The starting design is an antibody Fv set against a largely helical site on its target, an RNA polymerase sigma-70 region 4 domain-containing protein from Peptostreptococcaceae.

Target: MTEEMTDIKKMEELFKKYRMLKNEIEGINISIKHIGQRGMEYSGMPQATGISDKVQKNYNELEKLKREKFDKEIEIEQVDNMLKLLTEEEYKIIKLRYFDQLEIVKVASKTNMHINTYYNKRAIIFDKIIPYAKYFKLIK

Starting design: VH: EVKLVESEGGLVQPGSSMKFSCTASGFTFSSYSMAWVRQVPGKGLEWVANISAESGSTDYLDSLKSRFIISRDNAKNILYLQMSSLKSEDTATYYCARIEKVDPAFYWGQGTTLTVSS VL: DIVMTQSQKFMSTSVGDRVSVTCKASQNINSDLAWYQQKPGQSPKALIYSASFQASGVPDRFTGSGSGTDFTLTINNVQSEDLAYFCQQAYDPPYTFGGGTKLEIK

Backbone model:
Amino acid sequence: MTEEMTDIKKMEELFKKYRMLKNEIEGINISIKHIGQRGMEYSGMPQATGISDKVQKNYNELEKLKREKFDKEIEIEQVDNMLKLLTEEEYKIIKLRYFDQLEIVKVASKTNMHINTYYNKRAIIFDKIIPYAKYFKLIK
Amino acid sequence: EVKLVESEGGLVQPGSSMKFSCTASGFTFSSYSMAWVRQVPGKGLEWVANISAESGSTDYLDSLKSRFIISRDNAKNILYLQMSSLKSEDTATYYCARIEKVDPAFYWGQGTTLTVSS
Amino acid sequence: DIVMTQSQKFMSTSVGDRVSVTCKASQNINSDLAWYQQKPGQSPKALIYSASFQASGVPDRFTGSGSGTDFTLTINNVQSEDLAYFCQQAYDPPYTFGGGTKLEIK
């Protein structure tokens, strides 16, 4: 195996992680909404020994989720900055292939290119972004 | 700081021509696609045209493509909109906008007003 | 071109209310949708990108949801300055806009 083939595999794993982080943030946002509704229910309840503990537990959950969301957003921002090195056409190829998860044939069709041209453009794209990803330790 | 500053608007008669410019600063202008969007007072936003980063590929609202020309000068960081055969329905606030490369949302200028009075 | 529809042009509400602004795409646009706020006399400002991600500096009271063709901007705790909201598809050029929804604050 060549080092460049290994680097391409690392980049593909990075794009998979990027997509998963976006999905995880959406899930965190749903959980934050649920915690907010639960907090409103607690504020309407009579004072009881157990309700003070529930309010504190609810607050701790919210802060943990906000911290996790923030860390995931930072990781996404780093990848977004890397992707800004690409032209619009190059980014569309990455989006269709790795984020929309279309098969290569469909990516080539939607971008009006032959499949051989796709592989050539992919090589050019990775040559642009792998050095950035290594410098900022997005891949090892 | 990213800034997009449109040239001064004006009042023109129907059939006239006008050219807007938009001066960009705070980012690498040649790396971003740009757009013009217009808004009739009290109405929605209407995309007018866009121009790709380095290639200069253009795309227009179909009803405007015979009369409007978008262009850019990457050396001067200026986006242009040349408008000809102006009609009263072209009266609007025109916005210069930068299109984000990733998740293409618009970053907007302050806008400039064109009035075409019959 | 992809047609973006905001079926409610005006919505009556009060300060402190929770409001949902809807947007429908004429075809599947995945999650490639942006929401903008426009205050009187100002240019639009981005609130939400990719259907559910808050733009930098946007308060938590603004949340986006939906995918495919049906999208919602939820505004919690409406403020007196919350006036007009536009959706925009970011899927394919031209990146077209919805007609907008204006809040009428009582």

Numbering runs sequentially along each chain, and residues marked heavy or light are the antibody's. All structures and binding changes here are a computer model's judgement, not measurements.

Heavy Ser33 hydrogen-bonds to target Glu88, and heavy Lys101 to the backbone of target Lys84. Heavy Val102 rests on target Leu83 and Tyr91, while heavy Asp103 pairs with target Lys22 but lies near the like-charged Asp80. Light Asn30 hydrogen-bonds to target Asp100, light Asp32 forms a salt bridge with target Lys95, and light Phe53 covers target Lys22 and Ile25.

What happens on swapping heavy serine 31 to threonine, heavy glutamate 54 to histidine and light asparagine 30 to tyrosine?

Prediction: The variant ranks far lower. Of the old residues, only light Asn30 holds a steady contact, with target Asp100. The variant has no reliable pose, so contacts cannot explain the drop.

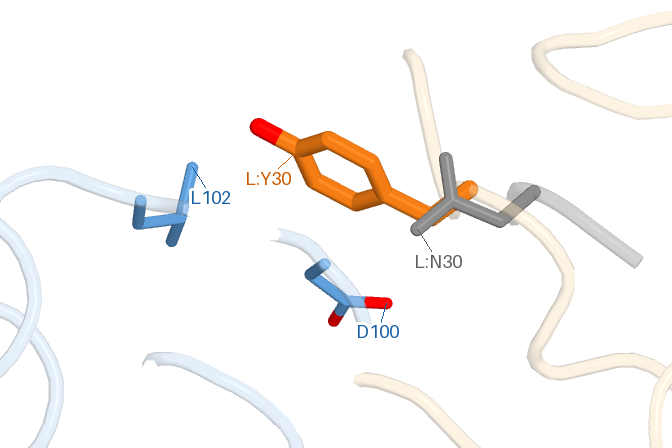
Light asparagine 30 to tyrosine near target Asp100 and Leu102, with the old side chain gray, the new one orange and target residues blue. The close-ups each come from a single predicted structure, whose polar contacts are dashed; the text follows the consensus of the predictions, so the two can differ.

What about heavy serine 52 to asparagine, heavy aspartate 103 to arginine and light asparagine 30 to tyrosine?

Prediction: This variant outperforms the start in silico and becomes the working design. Heavy Arg103 gives up the bridge to target Lys22 and forms one with Asp80, turning a likely repulsion into attraction. Heavy Asn52 hydrogen-bonds to target Glu88, which serine only grazed. Light Tyr30 trades a hydrogen bond for ring contact with target Asp100 and Leu102. Any of these could contribute.

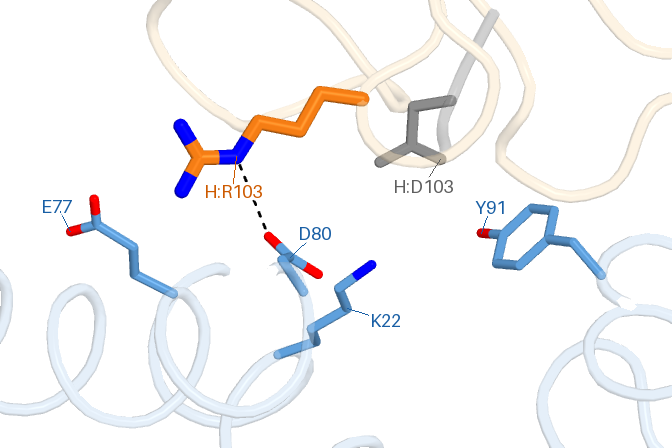
Heavy aspartate 103 to arginine, with target Lys22, Glu77, Asp80 and Tyr91.

How does the design respond to heavy glutamate 54 to histidine, heavy isoleucine 99 to asparagine and light alanine 90 to phenylalanine?

Prediction: The effect is positive, and all three swaps are carried forward. Heavy His54 still lies against target Thr87 but removes a negative charge beside Glu88, a plausible benefit. The other two positions have no steady target contact before or after. Nearby, heavy Glu100 gains a salt bridge with target Lys84, and the heavy Ala53 backbone bonds to target Glu88.

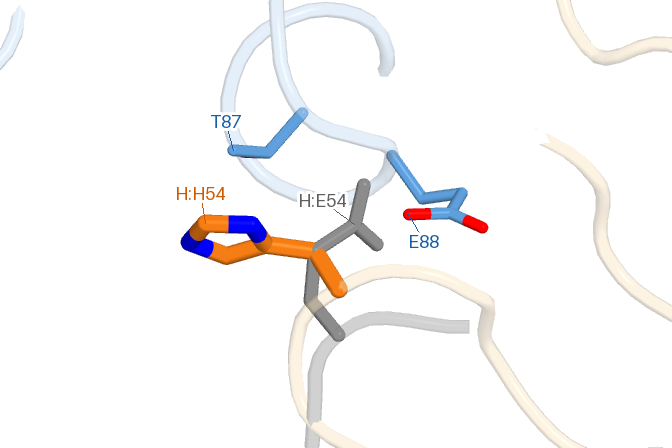
Heavy glutamate 54 to histidine, with target Thr87 and Glu88.

What follows from heavy serine 55 to glycine, light aspartate 32 to glycine and light serine 52 to proline?

Prediction: The variant underperforms badly, with no dependable pose. Glycine cannot keep light Asp32's bridge to target Lys95, and proline may disturb the light Ser52 backbone, which bonds to target Asn29. Heavy Ser55 only brushes target Glu89.

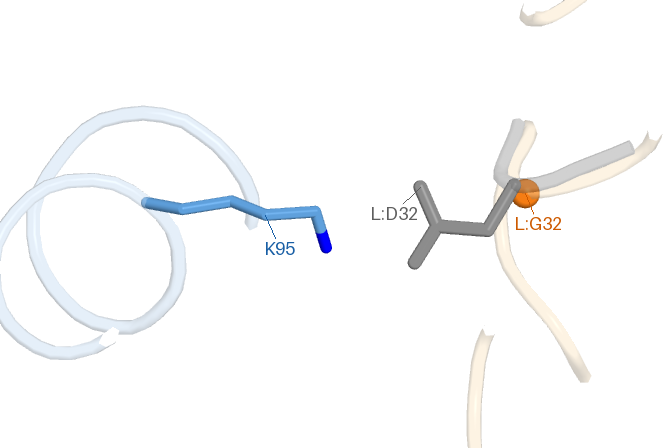
Light aspartate 32 to glycine beside target Lys95, with the variant laid onto the earlier pose.

How do heavy lysine 101 to tyrosine and heavy arginine 103 to serine fare?

Prediction: The ranking is essentially unchanged, and the working design stays. Heavy Tyr101 loses lysine's hold on target Lys84 but keeps the bond to the Leu86 backbone and the contact with Thr87, Glu88 and Tyr91. Heavy Ser103 hydrogen-bonds to target Asp80, suggesting that a neutral donor can serve here, at least in this pairing.

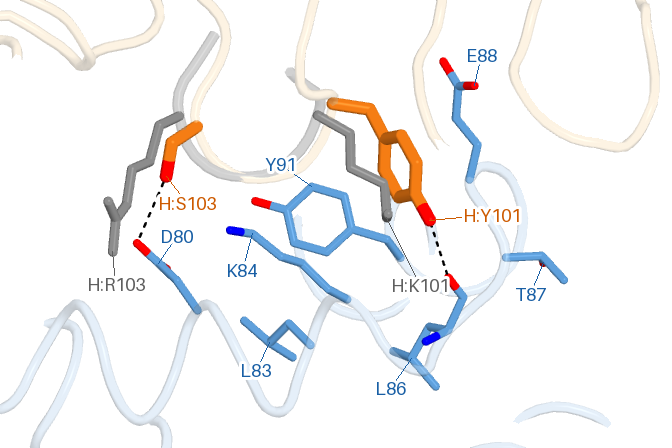
Heavy lysine 101 to tyrosine and arginine 103 to serine, with target Asp80, Lys84, Leu86 and Tyr91 among the residues drawn.

What comes of heavy asparagine 52 to glutamate, heavy glutamate 100 to aspartate and heavy arginine 103 to proline?

Prediction: The effect is strongly negative, and no pose is trustworthy. Heavy Glu52 would bring like charge toward target Glu88, the shorter heavy Asp100 may not reach target Lys84, and proline cannot pair with target Asp80.

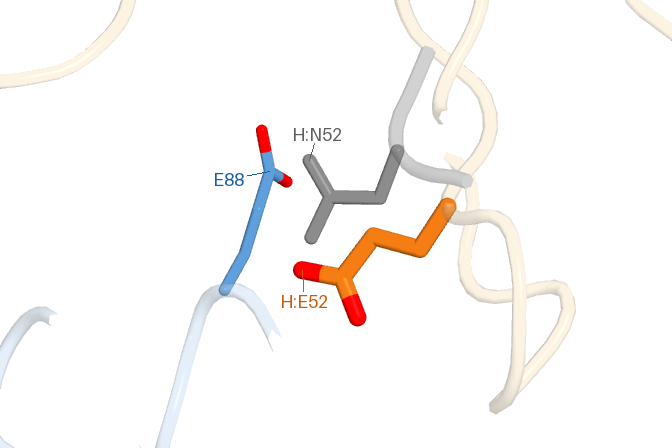
Heavy asparagine 52 to glutamate, with target Glu88.

And light aspartate 32 to glutamate with light tyrosine 91 to lysine?

Prediction: This pair ranks lower. Light Glu32, like aspartate, bridges to target Lys95 and sits near Asp100. Light Lys91 loses the ring's contact with target Lys110, whose charge it shares, making it the likelier cause. Heavy Glu100's bridge to target Lys84 also disappears.

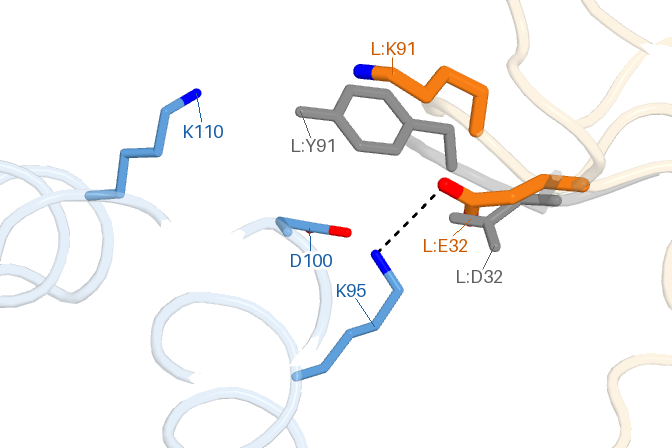
Light aspartate 32 to glutamate and tyrosine 91 to lysine, with target Lys95, Asp100 and Lys110.

What if heavy glutamate 100 to aspartate joins light aspartate 32 to glycine?

Prediction: The variant falls far below the working design and sits in a different pose. The bridges to target Lys84 and Lys95 are gone; heavy Asp100 merely skims target Phe136, and light Gly32 target Pro131. Those bridges may help fix the orientation.

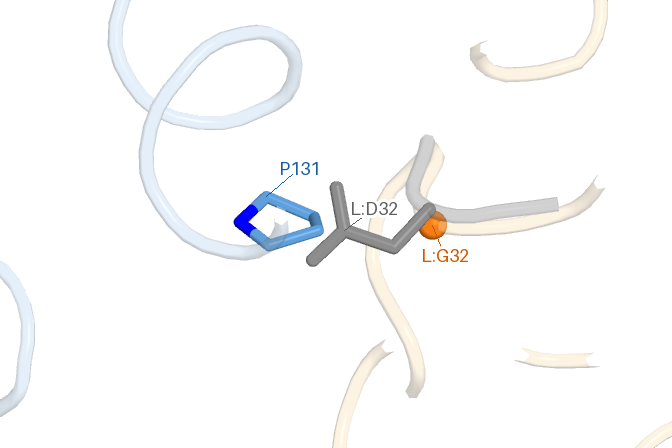
Light aspartate 32 to glycine near target Pro131, with the old binder laid onto the new pose.

Where do heavy tyrosine 32 to lysine, light tyrosine 30 to valine and light aspartate 92 to glutamate leave the design?

Prediction: The combination underperforms in silico. Light Val30 scarcely reaches target Asp100, where the larger ring rested. Light Glu92 loses aspartate's bridge to target Lys110 despite having the same charge, so length may matter. Heavy position 32 only grazes target Glu88 either way, and the bridge to target Lys84 is lost.

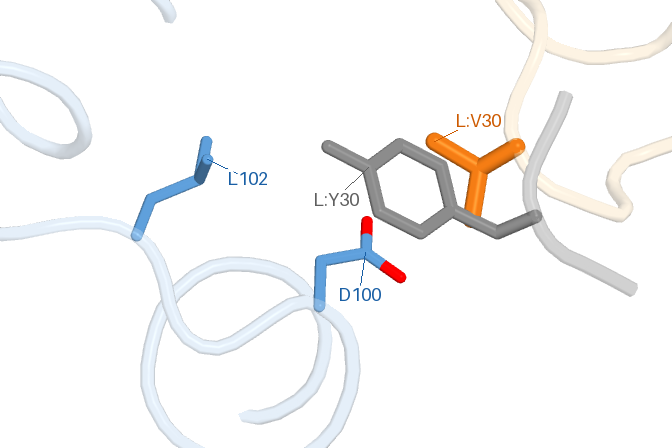
Light tyrosine 30 to valine, with target Asp100 and Leu102.

What do light serine 52 to tyrosine and light phenylalanine 53 to methionine do?

Prediction: The variant ranks higher and becomes the working design. Light Tyr52 keeps the backbone bond to target Asn29 and lays its ring against Lys22 and Glu26. Flexible, nonpolar light Met53 leaves target Lys22 but stays on Ile25 and Ile76. Together they cover more of this helical face, which may explain the gain.

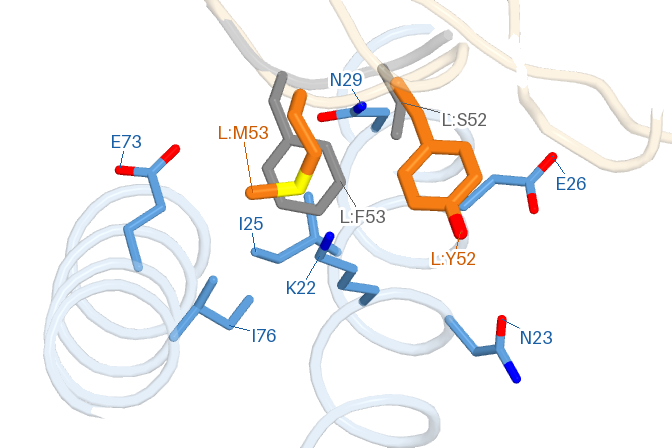
Light serine 52 to tyrosine and phenylalanine 53 to methionine, with target residues including Lys22, Ile25, Glu26, Asn29 and Ile76.

How does heavy glutamate 100 to aspartate fare alongside light aspartate 92 to isoleucine?

Prediction: It ranks much lower, without a credible pose. Isoleucine cannot form light Asp92's bridge to target Lys110, and the shorter heavy Asp100 puts the one to target Lys84 at risk.

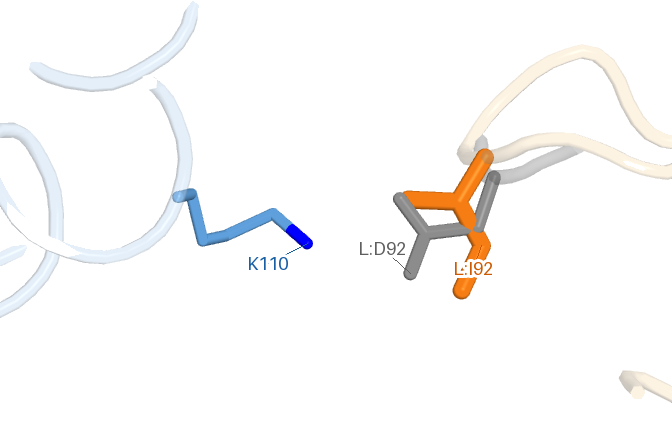
Light aspartate 92 to isoleucine beside target Lys110, with the variant laid onto the earlier pose.

What about heavy serine 55 to asparagine, heavy arginine 103 to proline and light tyrosine 91 to glycine?

Prediction: The effect is sharply negative, and the placement is uncertain. Heavy Ser55 has little contact to lose. Proline offers target Asp80 neither charge nor a hydrogen-bond donor, and glycine removes the ring resting on target Lys110.

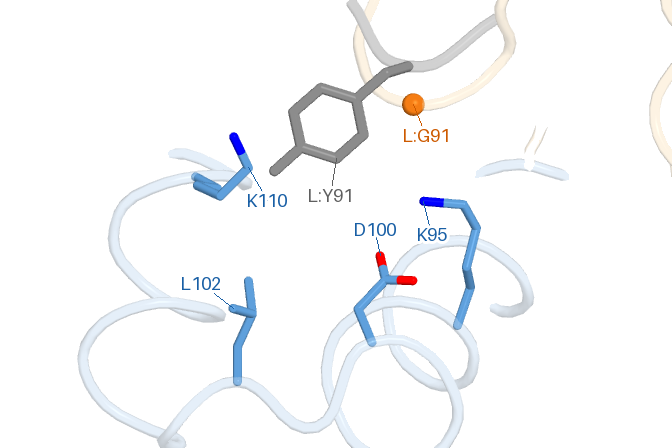
Light tyrosine 91 to glycine, with target Lys95, Asp100, Leu102 and Lys110.

What results from heavy histidine 54 to glutamate, light tyrosine 52 to serine and light glutamine 54 to arginine?

Prediction: The variant underperforms the working design. Heavy Glu54 stays on target Thr87 but loses a backbone bond to Glu88. Light Ser52 leaves target Lys22 and only brushes Glu26 and Asn29. Light Arg54 replaces a hydrogen bond to target Lys69 with a probable repulsion.

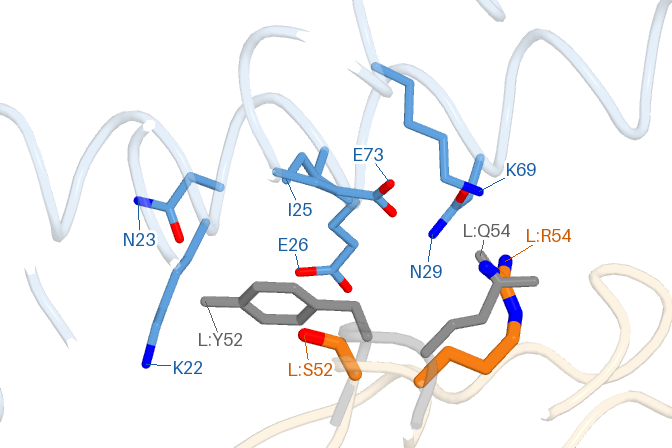
Light tyrosine 52 to serine and glutamine 54 to arginine, with target residues including Lys22, Glu26, Asn29 and Lys69.

How do heavy asparagine 52 to tyrosine, light tyrosine 30 to aspartate and light aspartate 32 to lysine compare?

Prediction: The ranking drops steeply, and no convincing pose emerges. Light Asp30 would face target Asp100, and light Lys32 target Lys95, both like-charge pairs. Heavy Tyr52 may crowd target Glu88.

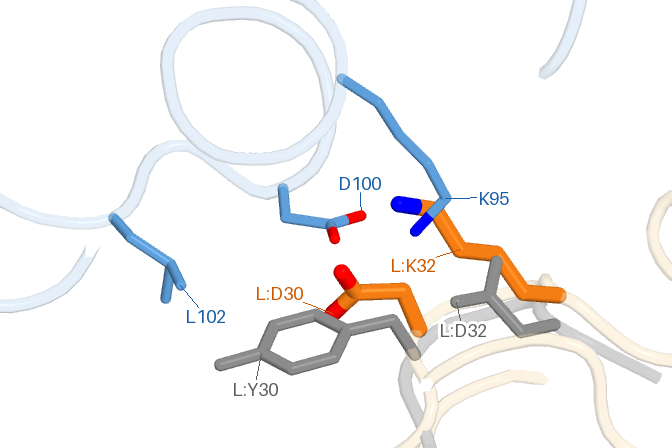
Light tyrosine 30 to aspartate and aspartate 32 to lysine near target Lys95, Asp100 and Leu102, with the variant laid onto the earlier pose.

The best design overall carries heavy Asn52, His54, Asn99 and Arg103 with light Tyr30, Tyr52, Met53 and Phe90. It ranks far above the start, and its predicted interface is confident.

Final design: VH: EVKLVESEGGLVQPGSSMKFSCTASGFTFSSYSMAWVRQVPGKGLEWVANINAHSGSTDYLDSLKSRFIISRDNAKNILYLQMSSLKSEDTATYYCARNEKVRPAFYWGQGTTLTVSS VL: DIVMTQSQKFMSTSVGDRVSVTCKASQNIYSDLAWYQQKPGQSPKALIYSAYMQASGVPDRFTGSGSGTDFTLTINNVQSEDLAYFCQQFYDPPYTFGGGTKLEIK

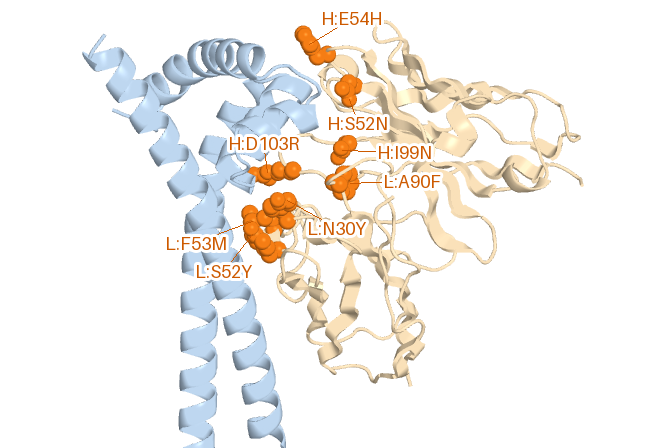
The whole final complex, with the target pale blue, the binder pale orange and side chains that differ from the start as orange spheres.

Because the swaps come in groups, each position's role is an inference. On the heavy chain, the predictions favor uncharged polar residues at 52 and 54 around target Glu88, glutamate at 100 for Lys84, and arginine or perhaps a neutral donor at 103 for Asp80. A long or aromatic side chain at heavy 101 and valine at heavy 102 cover target Tyr91 and its neighbours.

On the light chain, they favor an acid at 32 for target Lys95, aspartate at 92 for Lys110, and glutamine at 54 for Lys69. Tyrosines suit light 30, 52 and 91, and a nonpolar side chain at light 53 suits target Ile25 and Ile76.

They weigh against adding like charges opposite the target's charged residues, shrinking those tyrosines, shortening heavy Glu100, and placing proline or glycine at contact positions.